# Nanobody changes against an oyster C-type lectin

The target is C-type lectin domain family 4 member A isoform X2 from Ostreidae, possibly a single domain of it: MEEEPEETIECPGVWEENDGSKYCFVISKADWDLAERKCSMMGGHLVAIESESEDMWIYERMNFYTNITGPDAKWWSGGTDKDSEDIFYWQHSRQNLTFDKWNYGDPSGDKDENCLLLLLLDHWQDYPCSDEYSFICEK

The starting binder is a 115-residue nanobody: QVQLVESGGGLVQAGGSLRLSCAASGFTVSTNSMAWYRQAPGKEREWVAAILIRVNSLKYADSVKGRFTISRDNAKNTVYLQMNSLKPEDTAVYYCYVEHGGAYWGQGTQVTVSA

Predicted starting complex, target first:
């Protein structure tokens, strides 16, 4: 358990509200672990997507940001298989996915640690957690 | 094996028009989002237009909005970029792009717009 005073940072954009939750779209890139730490410092966690309506709302917001990021931007979510191969769970809640929007044939079954990536130009994909992308925080 | 082959580039005077084609193989254009990018000499590659299949909508960069139109012909498995009212600033190599289990680019086609 951390004993130090918590550092806090502000959402570099604005917190956007949807259905009782708030979301921060962070365009600057980080690997998955750093992204999760930054979301925690903002008082939240990497996004967990638990329904079709939530997935579509997030998709439409990513679409909004294309004038800045382009349509090929990729965004980390809170999904990972770090503790088990091909068994993805949401890091914040430690619950397995109950809803998914995987691209056909994903997750790939790779032995490497993979994290769940959101795209405009495709459905969900699994990528190495060490890669650096934009990310979405939820609170 | 995903392949994208652009064609239709060339030299045109300002105010003119060109239509670029992107012939796709290894996947179907009707079920995949696709985009056009361009890169001018000494500059970063920038997106131009996209078809977003999940929301069935078209997206354009501000610099080309109202002048360029992205479309597709599913029977030919081909995506088009109609470019009207061309400006010298549109001079670039134009690339077709798809994300299909990975990022794939075509070879590019040169568009040159003379004053």
């Amino acid at each position: 358990m951390e004993e130090e005073p918590e550092e806090t940072i502000e959402c570099p954009g604005v917190w956007e509200e949807n259905d009782g939750s708030k979301y921060c779209f962070v365009i600057s890139k980080a690997d998955w672990d750093l992204a999760e730490r930054k979301c925690s410092m903002m008082g939240g966690h990497l996004v967990a997507i638990e329904s079709e309506s939530e997935d579509m709302w997030i998709y439409e917001r990513m679409n909004f940001y294309t004038n800045i990021t382009g349509p090929d931007a990729k965004w980390w979510s809170g999904g990972t298989d770090k503790d088990s191969e091909d068994i993805f769970y949401w890091q914040h809640s430690r619950q397995n996915l109950t809803f998914d929007k995987w691209n056909y044939g994903d997750p790939s079954g790779d032995k490497d640690e993979n994290c769940l990536l959101l795209l405009l130009l495709d459905h969900w994909q699994d990528y190495p957690c060490s890669d650096e992308y934009s990310f979405i925080c939820e609170k | 094996q995903v392949q994208l082959v652009e064609s239709g580039g060339g030299l045109v005077q300002a105010g003119g028009s060109l239509r670029l084609s992107c012939a796709a193989s290894g996947f179907t254009v009707s079920t995949n989002s696709m985009a056009w990018y361009r890169q001018a000499p000494g500059k970063e590659r920038e997106w131009v237009a996209a078809i977003l299949i999940r929301v069935n909508s078209l997206k354009y960069a501000d610099s080309v909005k109202g002048r360029f139109t992205i479309s597709r012909d599913n029977a030919k498995n081909t995506v088009y970029l109609q470019m009207n009212s061309l400006k010298p600033e549109d001079t670039a190599v134009y690339y077709c792009y798809v994300e299909h289990g990975g990022a794939y680019w075509g070879q590019g086609t040169q568009v040159t717009v003379s004053a």

The site combines a helical stretch bearing target Tyr59 and Asn63, the Gly70–Asp72 loop, and a hydrophobic patch around Leu121. Numbering is sequential along each chain, with no antibody scheme applied. All structures and binding effects here are predictions, and none has been measured.

## A103V

Per the model, binding after A103V moves neither up nor down appreciably. Binder Ala103 in CDR3 has no stable contact, and valine only grazes target Lys74. Binder Glu99 loses its contacts with target Leu119 and Tyr127. The starting design stays.

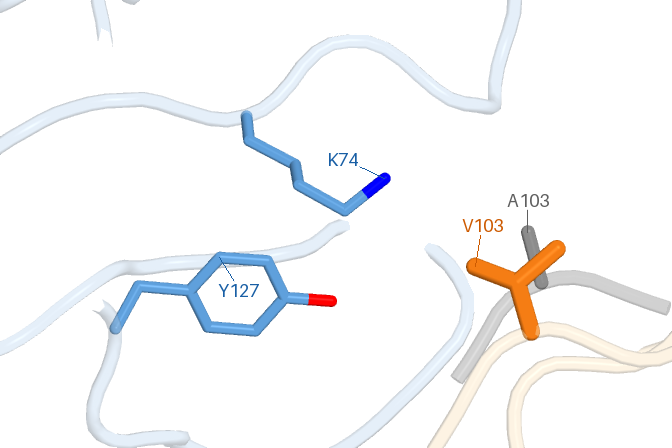
A103V near target Lys74 and Tyr127, with the old side chain gray, the new one orange and target residues blue. These views use one predicted model apiece and draw its polar contacts as dashes; the description keeps to bonds found in a majority of the models.

## L52Q/K59Q

The L52Q/K59Q changes in CDR2 are predicted to hurt binding badly. Binder Leu52 rests against target Asn63, whereas Gln52 hydrogen-bonds to Tyr59 and touches Leu120. Gln59 still bonds to Asn63, as binder Lys59 does through that residue's backbone. The new polar contact may not repay the loss of a hydrophobic side chain, but the two changes cannot be separated.

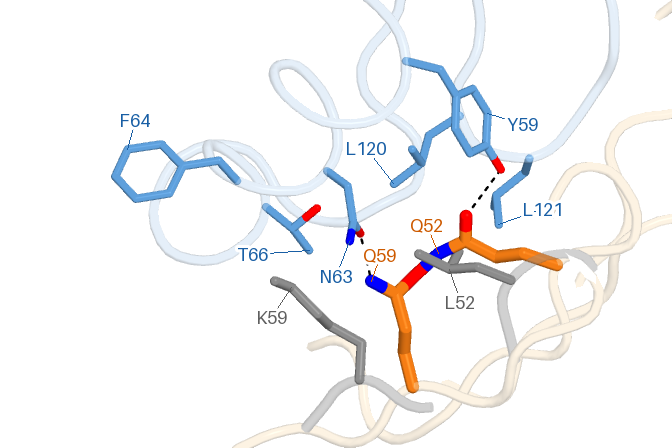
L52Q/K59Q with target Tyr59, Asn63, Leu120 and Leu121.

## S33E/L52M

With S33E/L52M, the modelled binder appears to bind far less tightly. In CDR1, Glu33 keeps serine's contact with target Leu121 and adds a hydrogen bond to Tyr59. Met52 trades Asn63 for Pro71, Leu120 and Leu121, while binder Arg54 loses its salt bridge to target Asp55. Placing a charge against leucine may be part of the cost.

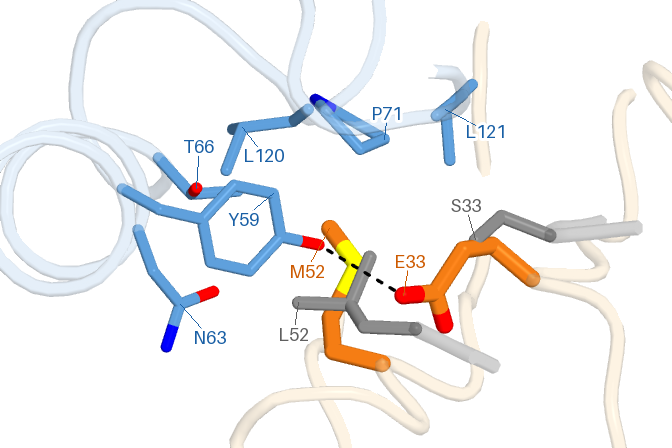
S33E/L52M with target Tyr59, Pro71, Leu120 and Leu121.

## S33D

Predicted binding after S33D falls steeply relative to the best design so far. The mutant has no reliable pose from which to read contacts. Binder Ser33 lies against target Leu121, where a larger, charged group plausibly fits poorly.

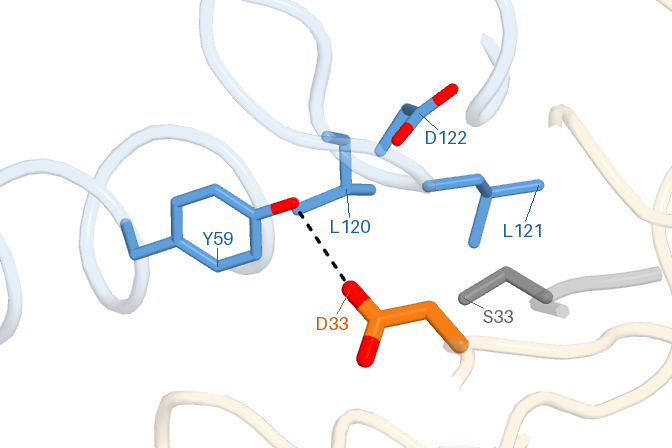
S33D with target Leu120, Leu121 and Asp122.

## S33Q/L52Y

The S33Q/L52Y pair greatly harms computed binding, and the model cannot place the mutant with confidence. Both side chains grow, so crowding near target Leu121 and Asn63 is a possible cause.

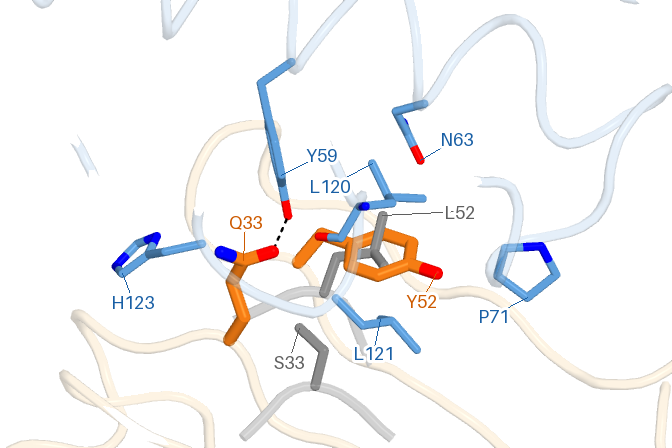
S33Q/L52Y with target Asn63, Leu120 and Leu121.

## R54L/H100K

With R54L/H100K, the binder is predicted to bind more tightly. In CDR2, Leu54 gives up arginine's salt bridge to target Asp55 and its contact with Lys101, but still lies against Tyr59 and His123. Binder Leu52 now reaches target Leu120, and Val55 adds Glu60 and Asn63. In CDR3, Lys100 only brushes target Asp122, as histidine does, and Glu99 loses its salt bridge to Lys74.

Better hydrophobic packing by CDR2 may outweigh the lost charge pairs, though neither change is tested alone. This mutant becomes the best design so far.

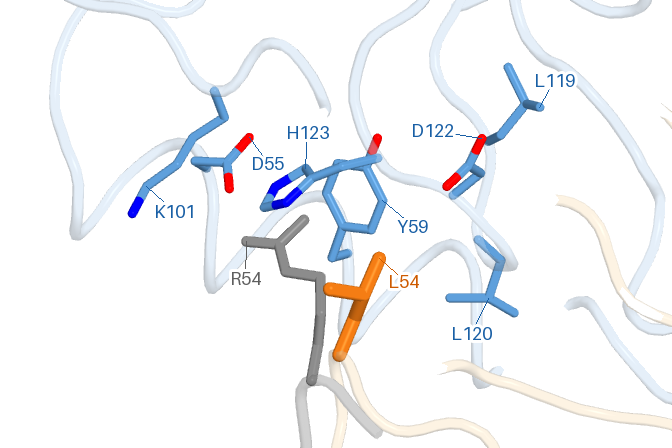
R54L with target Asp55, Tyr59, Lys101 and His123.

## L54H/V55N

Per the model, L54H/V55N sends binding sharply downward, leaving no dependable pose. Binder Leu54 and Val55 together cover target Tyr59, with Val55 also touching Glu60, Asn63 and Leu120. Polar replacements probably suit this covered surface less well.

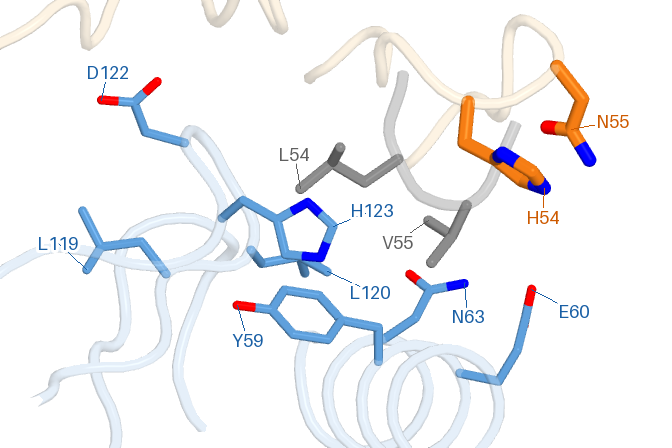
L54H/V55N laid onto the earlier design's pose, with target Tyr59, Asn63, Leu120 and His123.

## L52R

The L52R change is expected to hurt binding severely. Binder Leu52 sits against target Leu120, while the arginine mutant has no trustworthy placement. A long, charged side chain is likely a poor partner for this nonpolar spot.

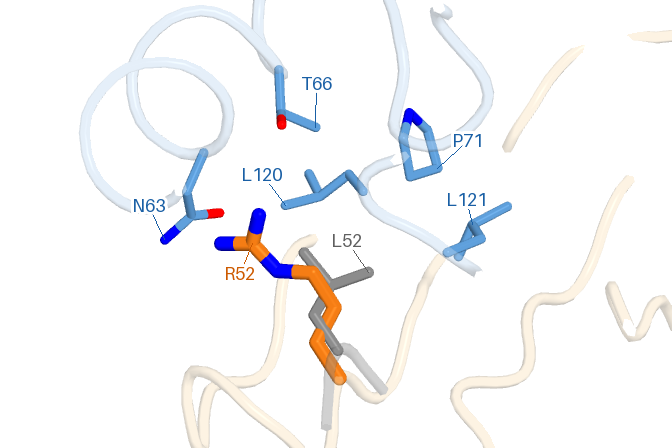
L52R laid onto the earlier design's pose, with target Pro71, Leu120 and Leu121.

## L52I

With L52I, the modelled binder appears to bind more tightly. Isoleucine keeps target Leu120 and adds Leu121. Binder Trp47 gains target Asn67, Tyr97 gains Asp72, and Glu99 recovers its salt bridge to Lys74, although Val55 leaves Leu120. Size and hydrophobicity are unchanged, so branching closer to the backbone probably gives a better fit. L52I joins R54L/H100K in the best design so far.

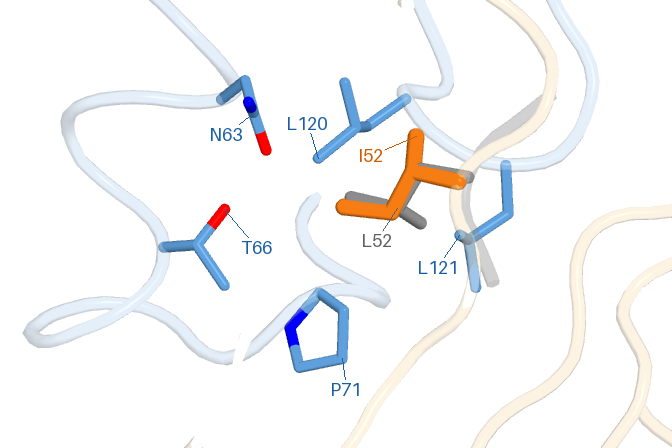
L52I with target Pro71, Leu120 and Leu121.

## A50P/I52H

Computed binding after A50P/I52H drops far below the best design so far, with no confident structure for the complex. Binder Ala50 touches target Pro71, and Ile52 touches Leu120 and Leu121. Proline could distort the CDR2 strand, and histidine brings polarity to the leucines; either might be responsible.

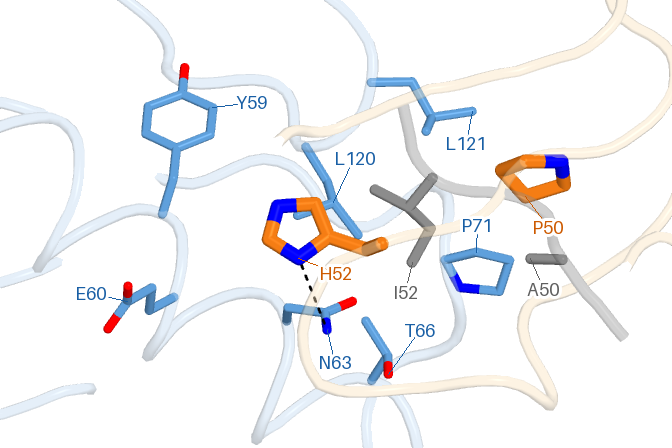
A50P/I52H with target Pro71, Leu120 and Leu121.

## S33L

The S33L change is predicted to hurt binding greatly, and the pose becomes uncertain. Leucine should suit target Leu121 chemically. Taken with S33D, this suggests that binder position 33 has little room for anything larger than serine.

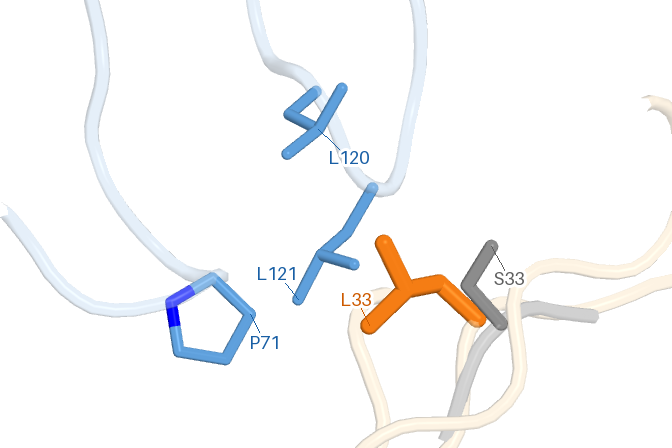
S33L laid onto the earlier design's pose, with target Pro71, Leu120 and Leu121.

## S33L/K59Y

With S33L/K59Y, the binder appears far weaker in the prediction, again without a reliable pose. Binder Lys59 bonds to the backbone of target Asn63 and lies along Thr66. Since S33L alone does similar damage, the mutant shows only that Tyr59 in the binder offers no rescue.

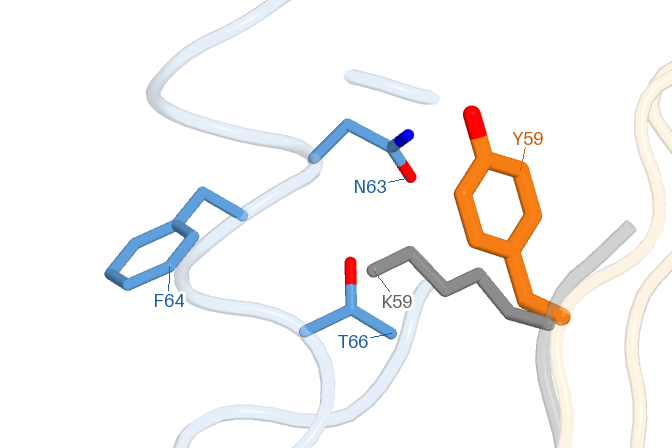
K59Y laid onto the earlier design's pose, with target Asn63, Phe64 and Thr66.

## S33Y/Y97H

Per the model, binding after S33Y/Y97H moves steeply downward. Tyr33 adds target Pro71 to the Leu121 contact, but His97 in CDR3 loses tyrosine's hold on Asp72 and Leu121. Binder Gly101 also loses its backbone hydrogen bond to target Asp122. Bulk at 33 may push CDR3 away, or the smaller ring at 97 may fall short.

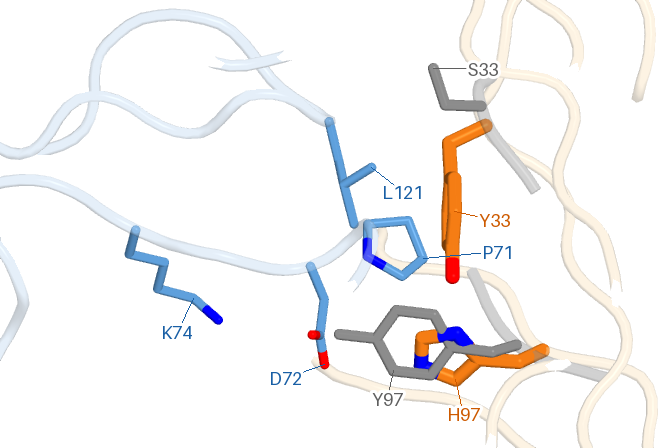
S33Y/Y97H with target Pro71, Asp72, Lys74 and Leu121.

## S57R/G101Y

The S57R/G101Y changes strongly hurt predicted binding. In CDR2, Arg57 exchanges serine's hydrogen bond to target Asn63 for packing there and a salt bridge to Glu60. Tyr101 reaches target Asn103 and Tyr104 but lacks glycine's backbone bond to Asp122. The two lost hydrogen bonds may matter more than the new contacts.

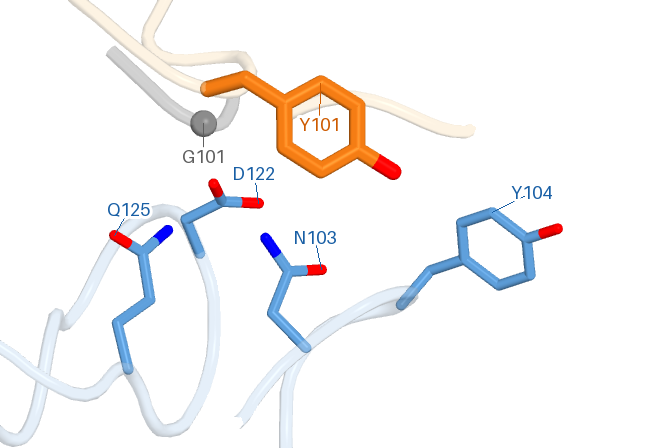
G101Y with target Asn103, Tyr104 and Asp122.

## L54I/A103V

With L54I/A103V, the binder is expected to bind more tightly. Ile54 meets target Tyr59 and His123 just as leucine does, and Val103 has no lasting contact. Binder Glu99 leaves target Leu119 and approaches the like-charged Asp72, so the contacts do not explain the gain. The earlier neutral result for A103V hints at position 54, but comes from a different background. Both changes enter the best design so far.

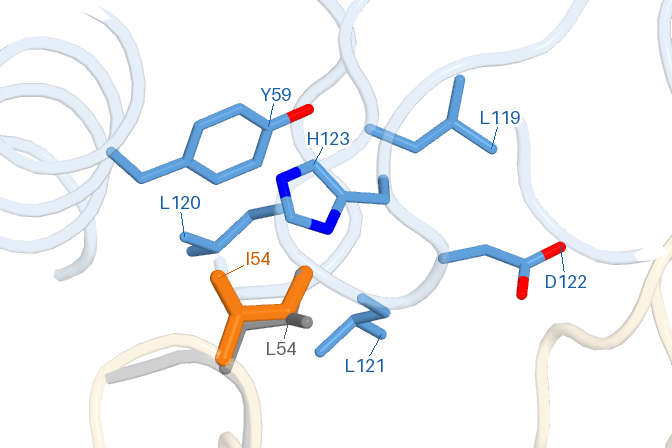
L54I with target Tyr59, Leu120 and His123.

## V55F

Modelled binding after V55F declines sharply. Phenylalanine keeps valine's contacts with target Tyr59, Glu60 and Asn63 and adds Leu120, but binder Ser57 loses its hydrogen bond to Asn63. The larger ring may displace CDR2 from the helix. Val55 stays.

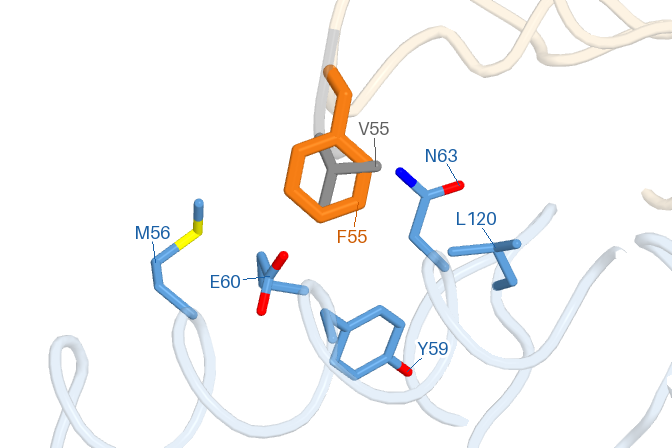
V55F with target Tyr59, Glu60, Asn63 and Leu120.

## Final design

The best design overall carries L52I/R54I/H100K/A103V. It is predicted to bind far better than the start, with a confidently modelled interface.

Its sequence is: QVQLVESGGGLVQAGGSLRLSCAASGFTVSTNSMAWYRQAPGKEREWVAAIIIIVNSLKYADSVKGRFTISRDNAKNTVYLQMNSLKPEDTAVYYCYVEKGGVYWGQGTQVTVSA

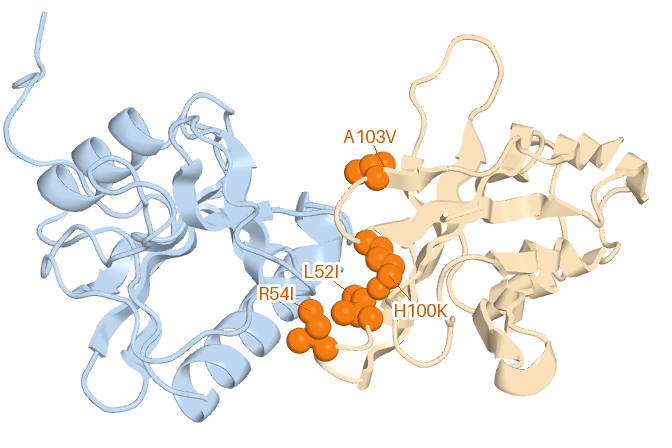
The final complex, with the target pale blue, the binder pale orange and the side chains that differ from the start as orange spheres.

## What this target wants

The predictions favor compact, branched hydrophobic side chains in CDR2: Ile52 against target Leu120, Ile54 against Tyr59 and His123, and Val55 along the helix. They also favor small Ser33 beside target Leu121.

Around this core, the best design keeps hydrogen bonds from binder Ser57 and Lys59 to target Asn63, and from the Gly101 backbone to Asp122. Binder Tyr97 lies against target Asp72 and Leu121, and Glu99 pairs with Lys74. Binder Tyr37, Trp47 and Ala50 hold the target's Gly70–Asp72 loop. These supporting positions are either untested or changed only in pairs, so their individual importance is less certain.

The predictions disfavor larger residues at 33, a charged side chain at 52 and a bulky ring at 55. Mutants with polar replacements at 52, or at 54 and 55 together, also fare poorly. An added contact or salt bridge is no guarantee of better predicted binding, especially when existing hydrogen bonds are lost.